The target is a polyketide cyclase from Devosia, possibly a single domain of it.

Target sequence: MYPSRTVTVAIDRPLQRVYEFLAEPANLTRWTQISVRDWHKAAAHVWQAGGIRIRFTPPNRFGILDIAVEGTQFGTQFLPARLYTNGEGCELAITLFRLDDMSEELFVSECAWIEADLQVLKTYLESLNT

Starting nanobody, numbered sequentially: QVQLAETGGGLVQPGGARTLSCAASESILRIYSLGWYRQAPGKPRELVAEITSSDKTNYGDSLKGRFTISRDNAANTVNLQMNNLAPEDTALYYCNARQSGVFRYDNYWGQGTQVTVSS

In silico complex, binder last:
């Protein structure tokens, strides 16, 4: 069993609008550090840039956005991701696992980078007039 | 601003040895995978060796045993020891630092250092 940390962000927008944005893999470059120049679809629900491949959960009605990130220096990293209602808005939760070869310092850095990306996502989505 | 800086290239006789060094910041060494690639004239750039932040190593085909990659955290370098060099090893050798985390893909290259093995 791996140590874990869940990072969250609250987004003051309806769940369906946020889900539609997040469920579209092309949008990942809008709020993360993945390169826009090389991000492309490789297969159904599989996208890649450089040596990184991401397997996306197919669209669903349950707010499930789980991904598997392949090609990291630790192999495949599975990230559970859930979007759920919070009043008139929603909350996105992403869980990270500290794998056997991952130092505590690197794990803390990965969590902090995801937290920063989630703030970019929040700011972007809340800036839209839709 | 920390960049990748290669040193240790030059002219070597066949059968000789040489160590290349790549200087990087402490944070780069702790977080990034670092590696050595080479490119001979008219050929594509190819992997020589890489070392992860947890010291796992990978080598290009047929280079394991002759070439050894290592991390020196005290010196803030990643080193490539090359033994029994042959004219076929003549190339421009590049240091590479790559972060391939969950939502990050950073990729940095040095300027390269020339290794020439006389025929």
């Amino acid at each position: 069993m791996y140590p874990s940390r869940t990072v969250t962000v609250a987004i003051d927008r309806p769940l369906q609008r946020v889900y539609e944005f997040l469920a579209e893999p092309a949008n990942l470059t809008r709020w993360t550090q993945i390169s826009v120049r090389d991000w492309h679809k490789a297969a159904a629900h599989v996208w890649q840039a450089g040596g990184i491949r991401i397997r996306f959960t197919p669209p669903n009605r349950f707010g499930i956005l789980d991904i598997a990130v392949e090609g990291t220096q630790f192999g495949t990293q599975f990230l559970p991701a859930r979007l759920y209602t919070n009043g008139e808005g929603c909350e996105l939760a992403i869980t990270l696992f500290r794998l056997d070869d991952m130092s505590e310092e690197l794990f803390v850095s990965e969590c902090a980078w995801i937290e920063a990306d989630l703030q970019v996502l929040k700011t972007y989505l809340e800036s839209l007039n839709t | 601003q920390v960049q990748l800086a290669e040193t240790g290239g030059g002219l070597v006789q066949p059968g000789g040895a040489r160590t290349l060094s790549c200087a990087a910041s402490e944070s780069i060494l702790r977080i990034y995978s670092l590696g050595w690639y080479r490119q001979a004239p008219g050929k594509p750039r190819e992997l020589v060796a890489e070392i992860t932040s947890s010291d796992k190593t990978n080598y290009g085909d047929s280079l394991k045993g002759r070439f050894t990659i290592s991390r020196d955290n005290a010196a803030n370098t990643v080193n490539l020891q090359m033994n029994n060099l042959a004219p076929e090893d003549t190339a421009l050798y590049y240091c590479n630092a790559r972060q391939s985390g969950v939502f990050r893909y950073d990729n940095y290259w040095g300027q390269g250092t020339q290794v020439t093995v006389s025929s």

All structures and binding effects here are predictions from computer-modelled interfaces, not measurements.

Q: What does R30K/T52V/F103R do to the starting nanobody?

A: It is predicted to weaken binding. Originally, binder R30 forms a salt bridge with target E105, T52 rests against target Q73, and F103 sits among target L28, W31, T32, I67 and I114. The variant has no reliable pose, but a charged arginine seems ill suited to that largely hydrophobic pocket.

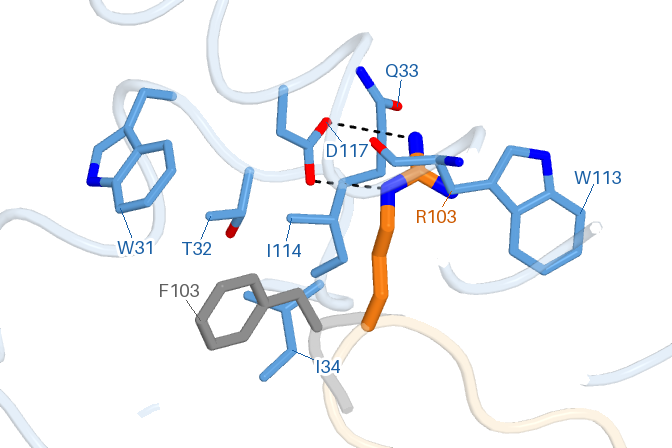
F103R near target W31, T32 and I114, with the old side chain gray, the new one orange and target residues blue. Here and below, any dashes link polar atoms that lie close in one sampled model; some don't hold up in repeat predictions, and the text doesn't count them.

Q: How does K56H/S100W/Y105L compare with the start?

A: Predicted binding is essentially unchanged. Binder W100 lies against target G51 and I52, and L105 reaches target I34, A49 and I52. However, H56 gives up the salt bridge to target D101, and binder S53 loses its hydrogen bonds to target Q73. Gains and losses may cancel, and the starting design stays.

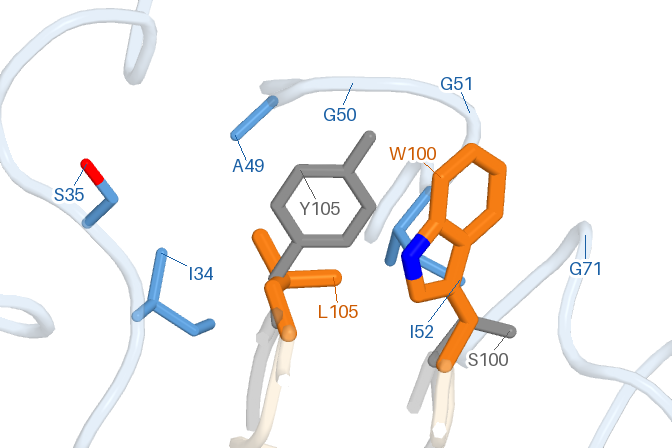
Y105L and S100W near target I34, A49 and I52.

Q: And R30F/S54N/Y105E?

A: Predicted affinity decreases. Binder F30 cannot keep the salt bridge to target E105, N54 replaces a serine beside target D101, and E105 puts a charge where tyrosine lay against target G50. With no dependable pose, the cause stays open.

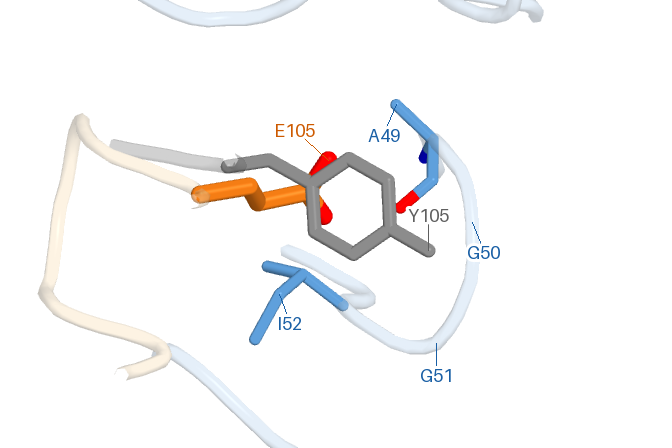
Y105E near target A49, G50 and I52.

Q: What about F103E/R104I/Y105P, three neighbours in CDR3?

A: The modelled interface deteriorates sharply, and no trustworthy pose emerges. Glutamate replaces the binder's pocket-filling ring, isoleucine replaces the arginine lying against target Q33 and W113, and proline restricts the backbone. Any of these could unseat the loop.

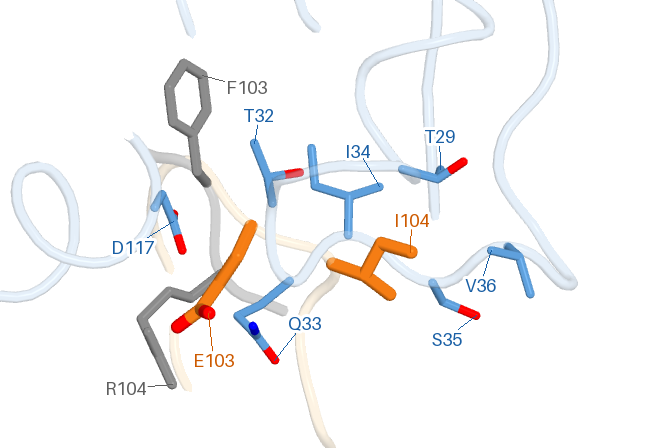
F103E and R104I overlaid on the earlier pose, near target T32, Q33 and I34.

Q: How does S33Y/S100L/R104L fare?

A: Predicted binding is reduced. Binder S33 had hydrogen-bonded to target Q73, S100 had touched target I52, and R104 had met target Q33 and W113. All three replacements are more hydrophobic, but the pose is too uncertain to show which matters.

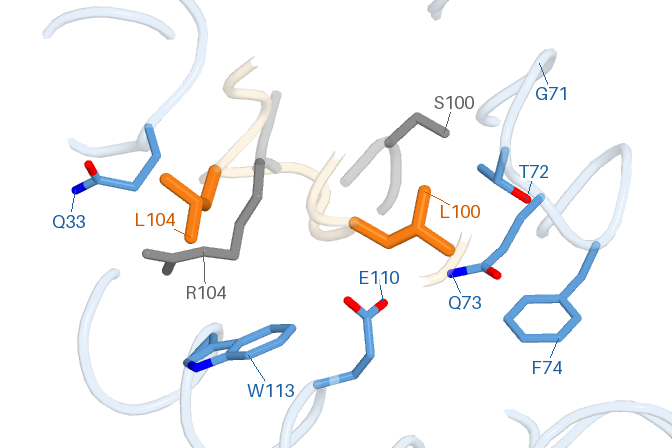
S100L and R104L overlaid on the earlier pose, near target Q33, Q73 and W113.

Q: What happens with R98K/S100G/N107D?

A: Predicted binding is improved, and this becomes the working design. Binder positions 98 and 107 make no lasting target contact before or after, while G100 leaves target I52 and only grazes E110. Binder V102 trades target I114 for V69, and Y105 gains target A49. Glycine's flexibility may let CDR3 settle differently, though no substitution is tested alone.

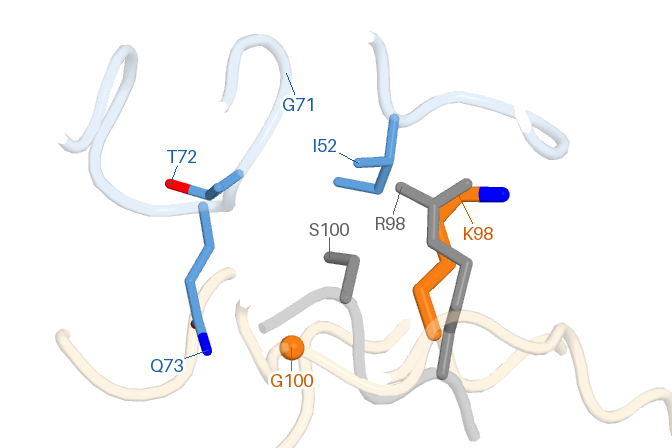
S100G and R98K near target I52, T72 and Q73.

Q: Building on that, what does R30I/S53N/S54I do?

A: Predicted affinity increases greatly, and all three substitutions join the working design. The pose shifts. Binder position 53 leaves target Q73, and its asparagine hydrogen-bonds to S103 and to the backbone of D101 and S103, as an amide is well equipped to do. Binder I54 packs against that same loop, I30 meets target S109, and Y32 gains target Q73 and F74. These contacts apparently outweigh the salt bridges lost from binder positions 30 and 56.

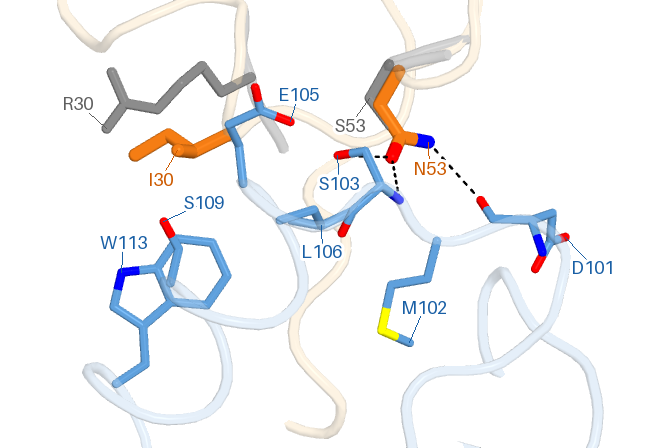
S53N and R30I, with the old binder overlaid on the new pose, near target D101, S103 and S109.

Q: What follows from N53T/I54S/K98V?

A: It is predicted to weaken binding considerably. Of the hydrogen bonds at binder position 53, threonine keeps only the one to target S103's backbone, although S54 adds one to D101's backbone. Binder V98 scarcely reaches target Q73, and Y32 loses target Q73 and F74. The shorter side chains may hold the target's loops less well.

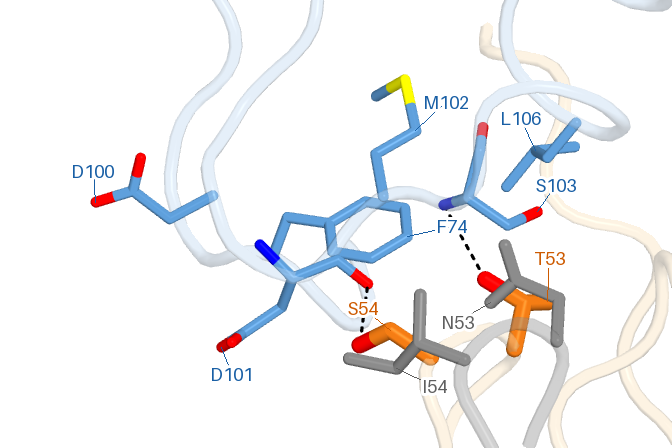
N53T and I54S near target D101, M102 and S103.

Q: What do we get from I54L/F103Y/Y105L?

A: Predicted binding is greatly reduced. Binder L54 adds target M102, and Y103 adds target L28 and I54, but L105 loses target I34 and the hydrogen bond to S35's backbone. Leucine at 105 was tolerated in round 2, so burying the hydroxyl of binder Y103 is a plausible, unproven cost.

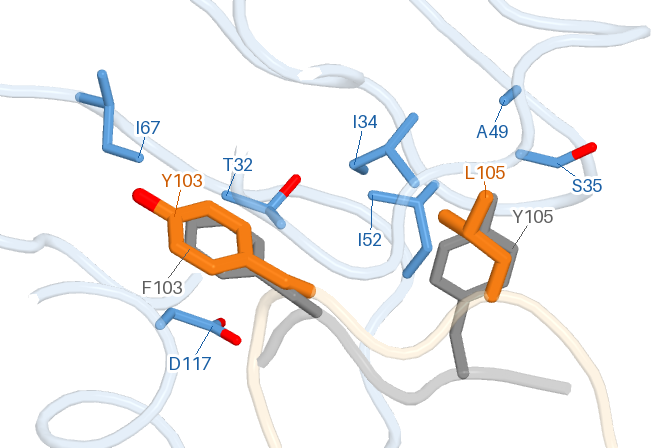
F103Y and Y105L near target I34, S35 and I67.

Q: Where does I30Y/N53Q/G100R lead?

A: The modelled interface deteriorates markedly. Binder Y30 adds target E105, Q53 keeps asparagine's hydrogen bonds, and R100, like glycine, only brushes the target. Binder K98 loses target Q73 and F103 loses target I34, but these modest changes hardly explain so large a drop.

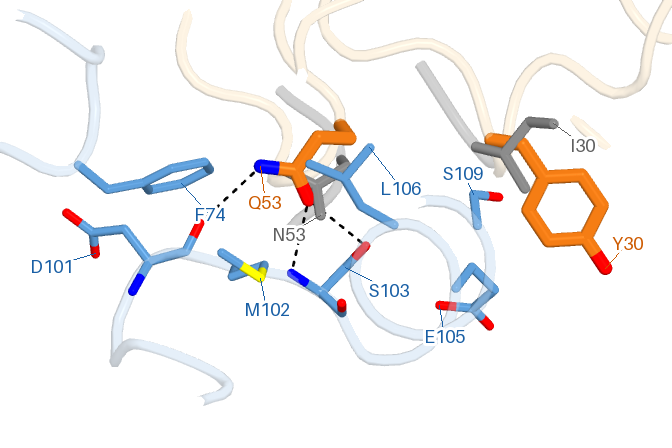
N53Q and I30Y near target D101, S103 and S109.

Q: And I30G/N53H/G100A?

A: This is predicted to be very harmful. Binder H53 preserves the hydrogen bonds and A100 touches target I52, but G30 has no side chain to offer target S109. The pose shifts, and binder Y32 loses target Q73 and F74. Those hydrogen bonds alone appear insufficient.

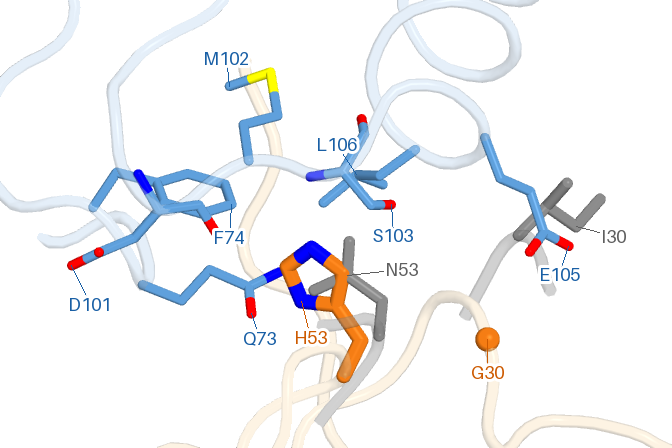
N53H and I30G near target F74, S103 and E105.

Q: What is the effect of L29I/Y32N/K98R?

A: Predicted affinity decreases steeply. Binder position 29 stays marginal, and R98 meets target Q73 as lysine did. Binder N32 keeps target F74 and L106 but loses Q73. A small amide probably covers this patch less well than an aromatic ring.

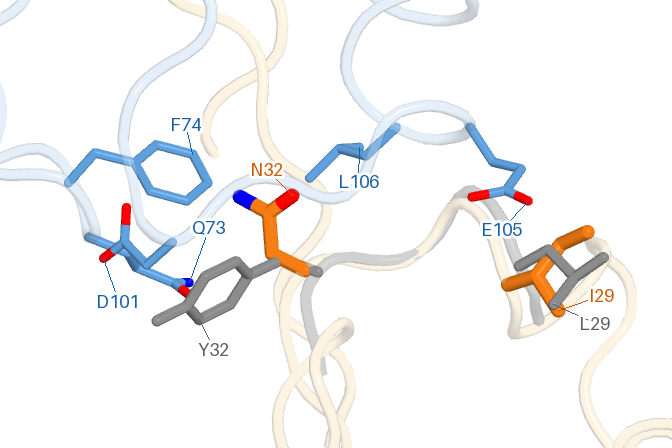
Y32N and L29I near target Q73, F74 and L106.

Q: How about K98Y/G101W/R104E?

A: Predicted binding is much reduced, with no credible pose. The binder loses the lysine beside target Q73, gains bulk where G101 skimmed target E110 and W113, and reverses the charge at 104. Crowding, or repulsion from the acidic target helix, could be responsible.

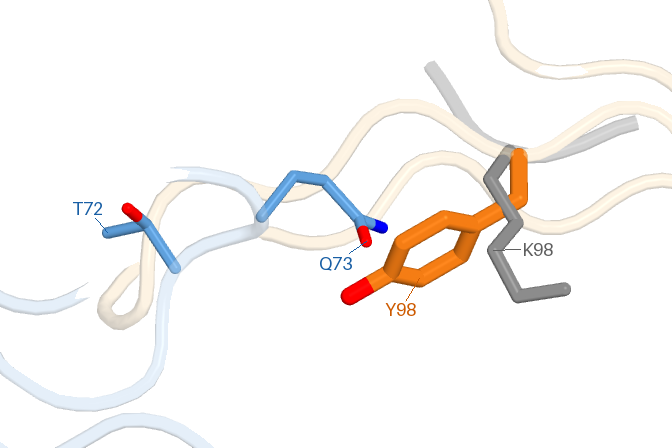
K98Y overlaid on the earlier pose, near target T72 and Q73.

Q: What does L29T/Q99Y/Y105Q bring?

A: It is predicted to be harmless, with no clear gain, so the working design stays. Binder T29 meets target E105, and Y99 rests on target W113. Binder Q105 keeps target I52 and adds T72, but loses I34 and the hydrogen bond to S35. These positions seem adaptable.

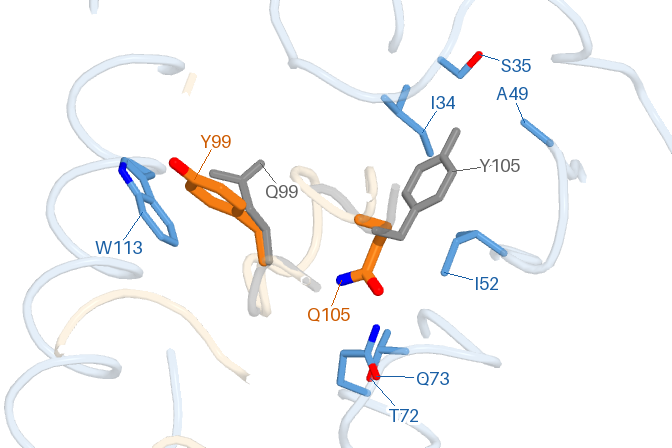
Y105Q and Q99Y near target I52, T72 and W113.

Q: What comes of Y32K/G100V/F103M?

A: The modelled interface deteriorates badly. Binder K32 loses target F74 and L106 and barely reaches Q73, V100 touches target I52, and M103 stays in the pocket but exchanges target I34 for W31. Binder N53, though unaltered, loses its hydrogen bonds, suggesting that the loops depend on one another for positioning.

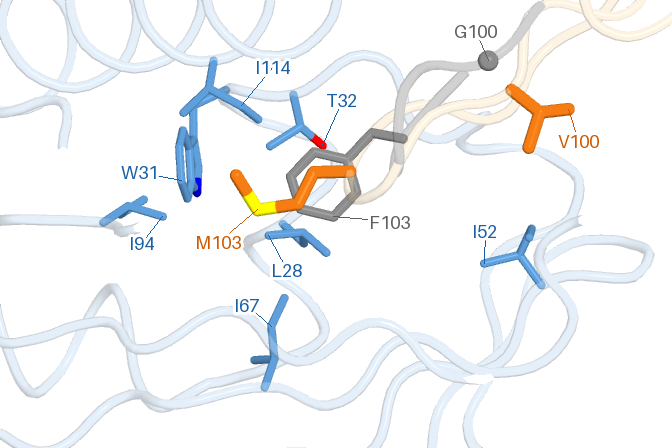
F103M and G100V near target W31, I52 and I67.

Q: What if we try N53T/I54S/G100A?

A: It is predicted to weaken binding greatly, and no reliable pose is found. The binder pair that held target D101 and S103 changes as in round 8, now with K98 intact. Two large drops cast suspicion on that pair, although A100 may contribute.

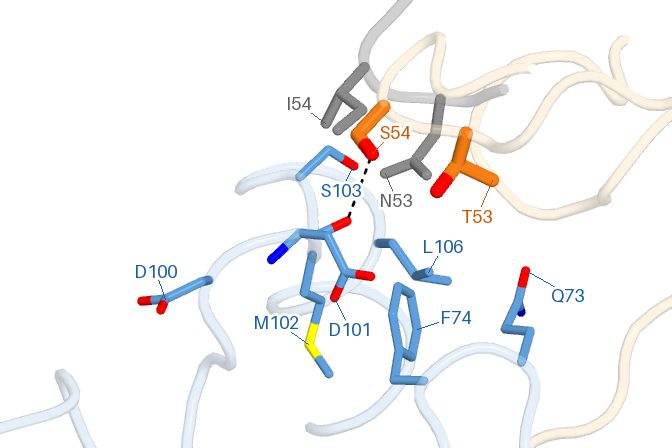
N53T and I54S near target D101, M102 and S103.

Q: And G100I/G101H/R104F?

A: Predicted affinity decreases substantially. Binder I100 gains packing with target Q73 and F74, and H101 hydrogen-bonds to target E110 and rests on W113. However, F104 loses target W113 and only grazes Q33. Losing the arginine or the glycines' flexibility may cost more than the new contacts return.

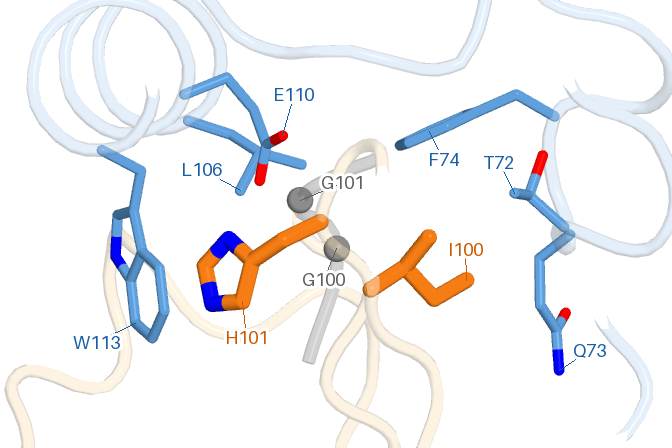
G100I and G101H near target F74, E110 and W113.

The best design overall comes from round 7. It carries R30I/S53N/S54I/R98K/S100G/N107D and is predicted to bind far more strongly than the start.

Final sequence: QVQLAETGGGLVQPGGARTLSCAASESILIIYSLGWYRQAPGKPRELVAEITNIDKTNYGDSLKGRFTISRDNAANTVNLQMNNLAPEDTALYYCNAKQGGVFRYDDYWGQGTQVTVSS

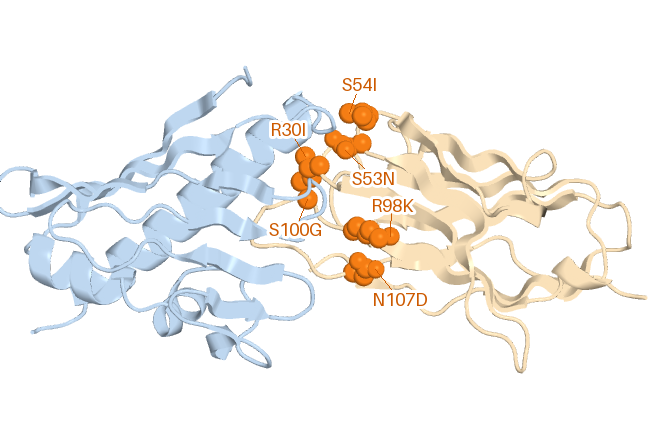
The whole final complex, with the target pale blue, the binder pale orange and side chains that differ from the start as orange spheres.

What does this target want? Since substitutions always came in groups, the preferences at single positions are inferences. In CDR3, the predictions favor hydrophobic anchors: F103 among target T32, I34, I67 and I114, and V102 against target V69, Q77 and L79. They also favor a long, positive R104 across target Q33 and W113, K98 beside target Q73, and flexible glycines at binder positions 100 and 101. Binder positions 29, 99 and 105 look more forgiving.

In the other loops, the predictions favor a hydrogen-bonding N53 and a hydrophobic I54 against target D101 and S103, an aromatic Y32 over target Q73, F74 and L106, and an aliphatic I30 at target S109. They argue against charge or a hydroxyl at binder position 103, replacing R104 or Y32, shrinking the binder's 53–54 pair, and adding contacts at the expense of these anchors.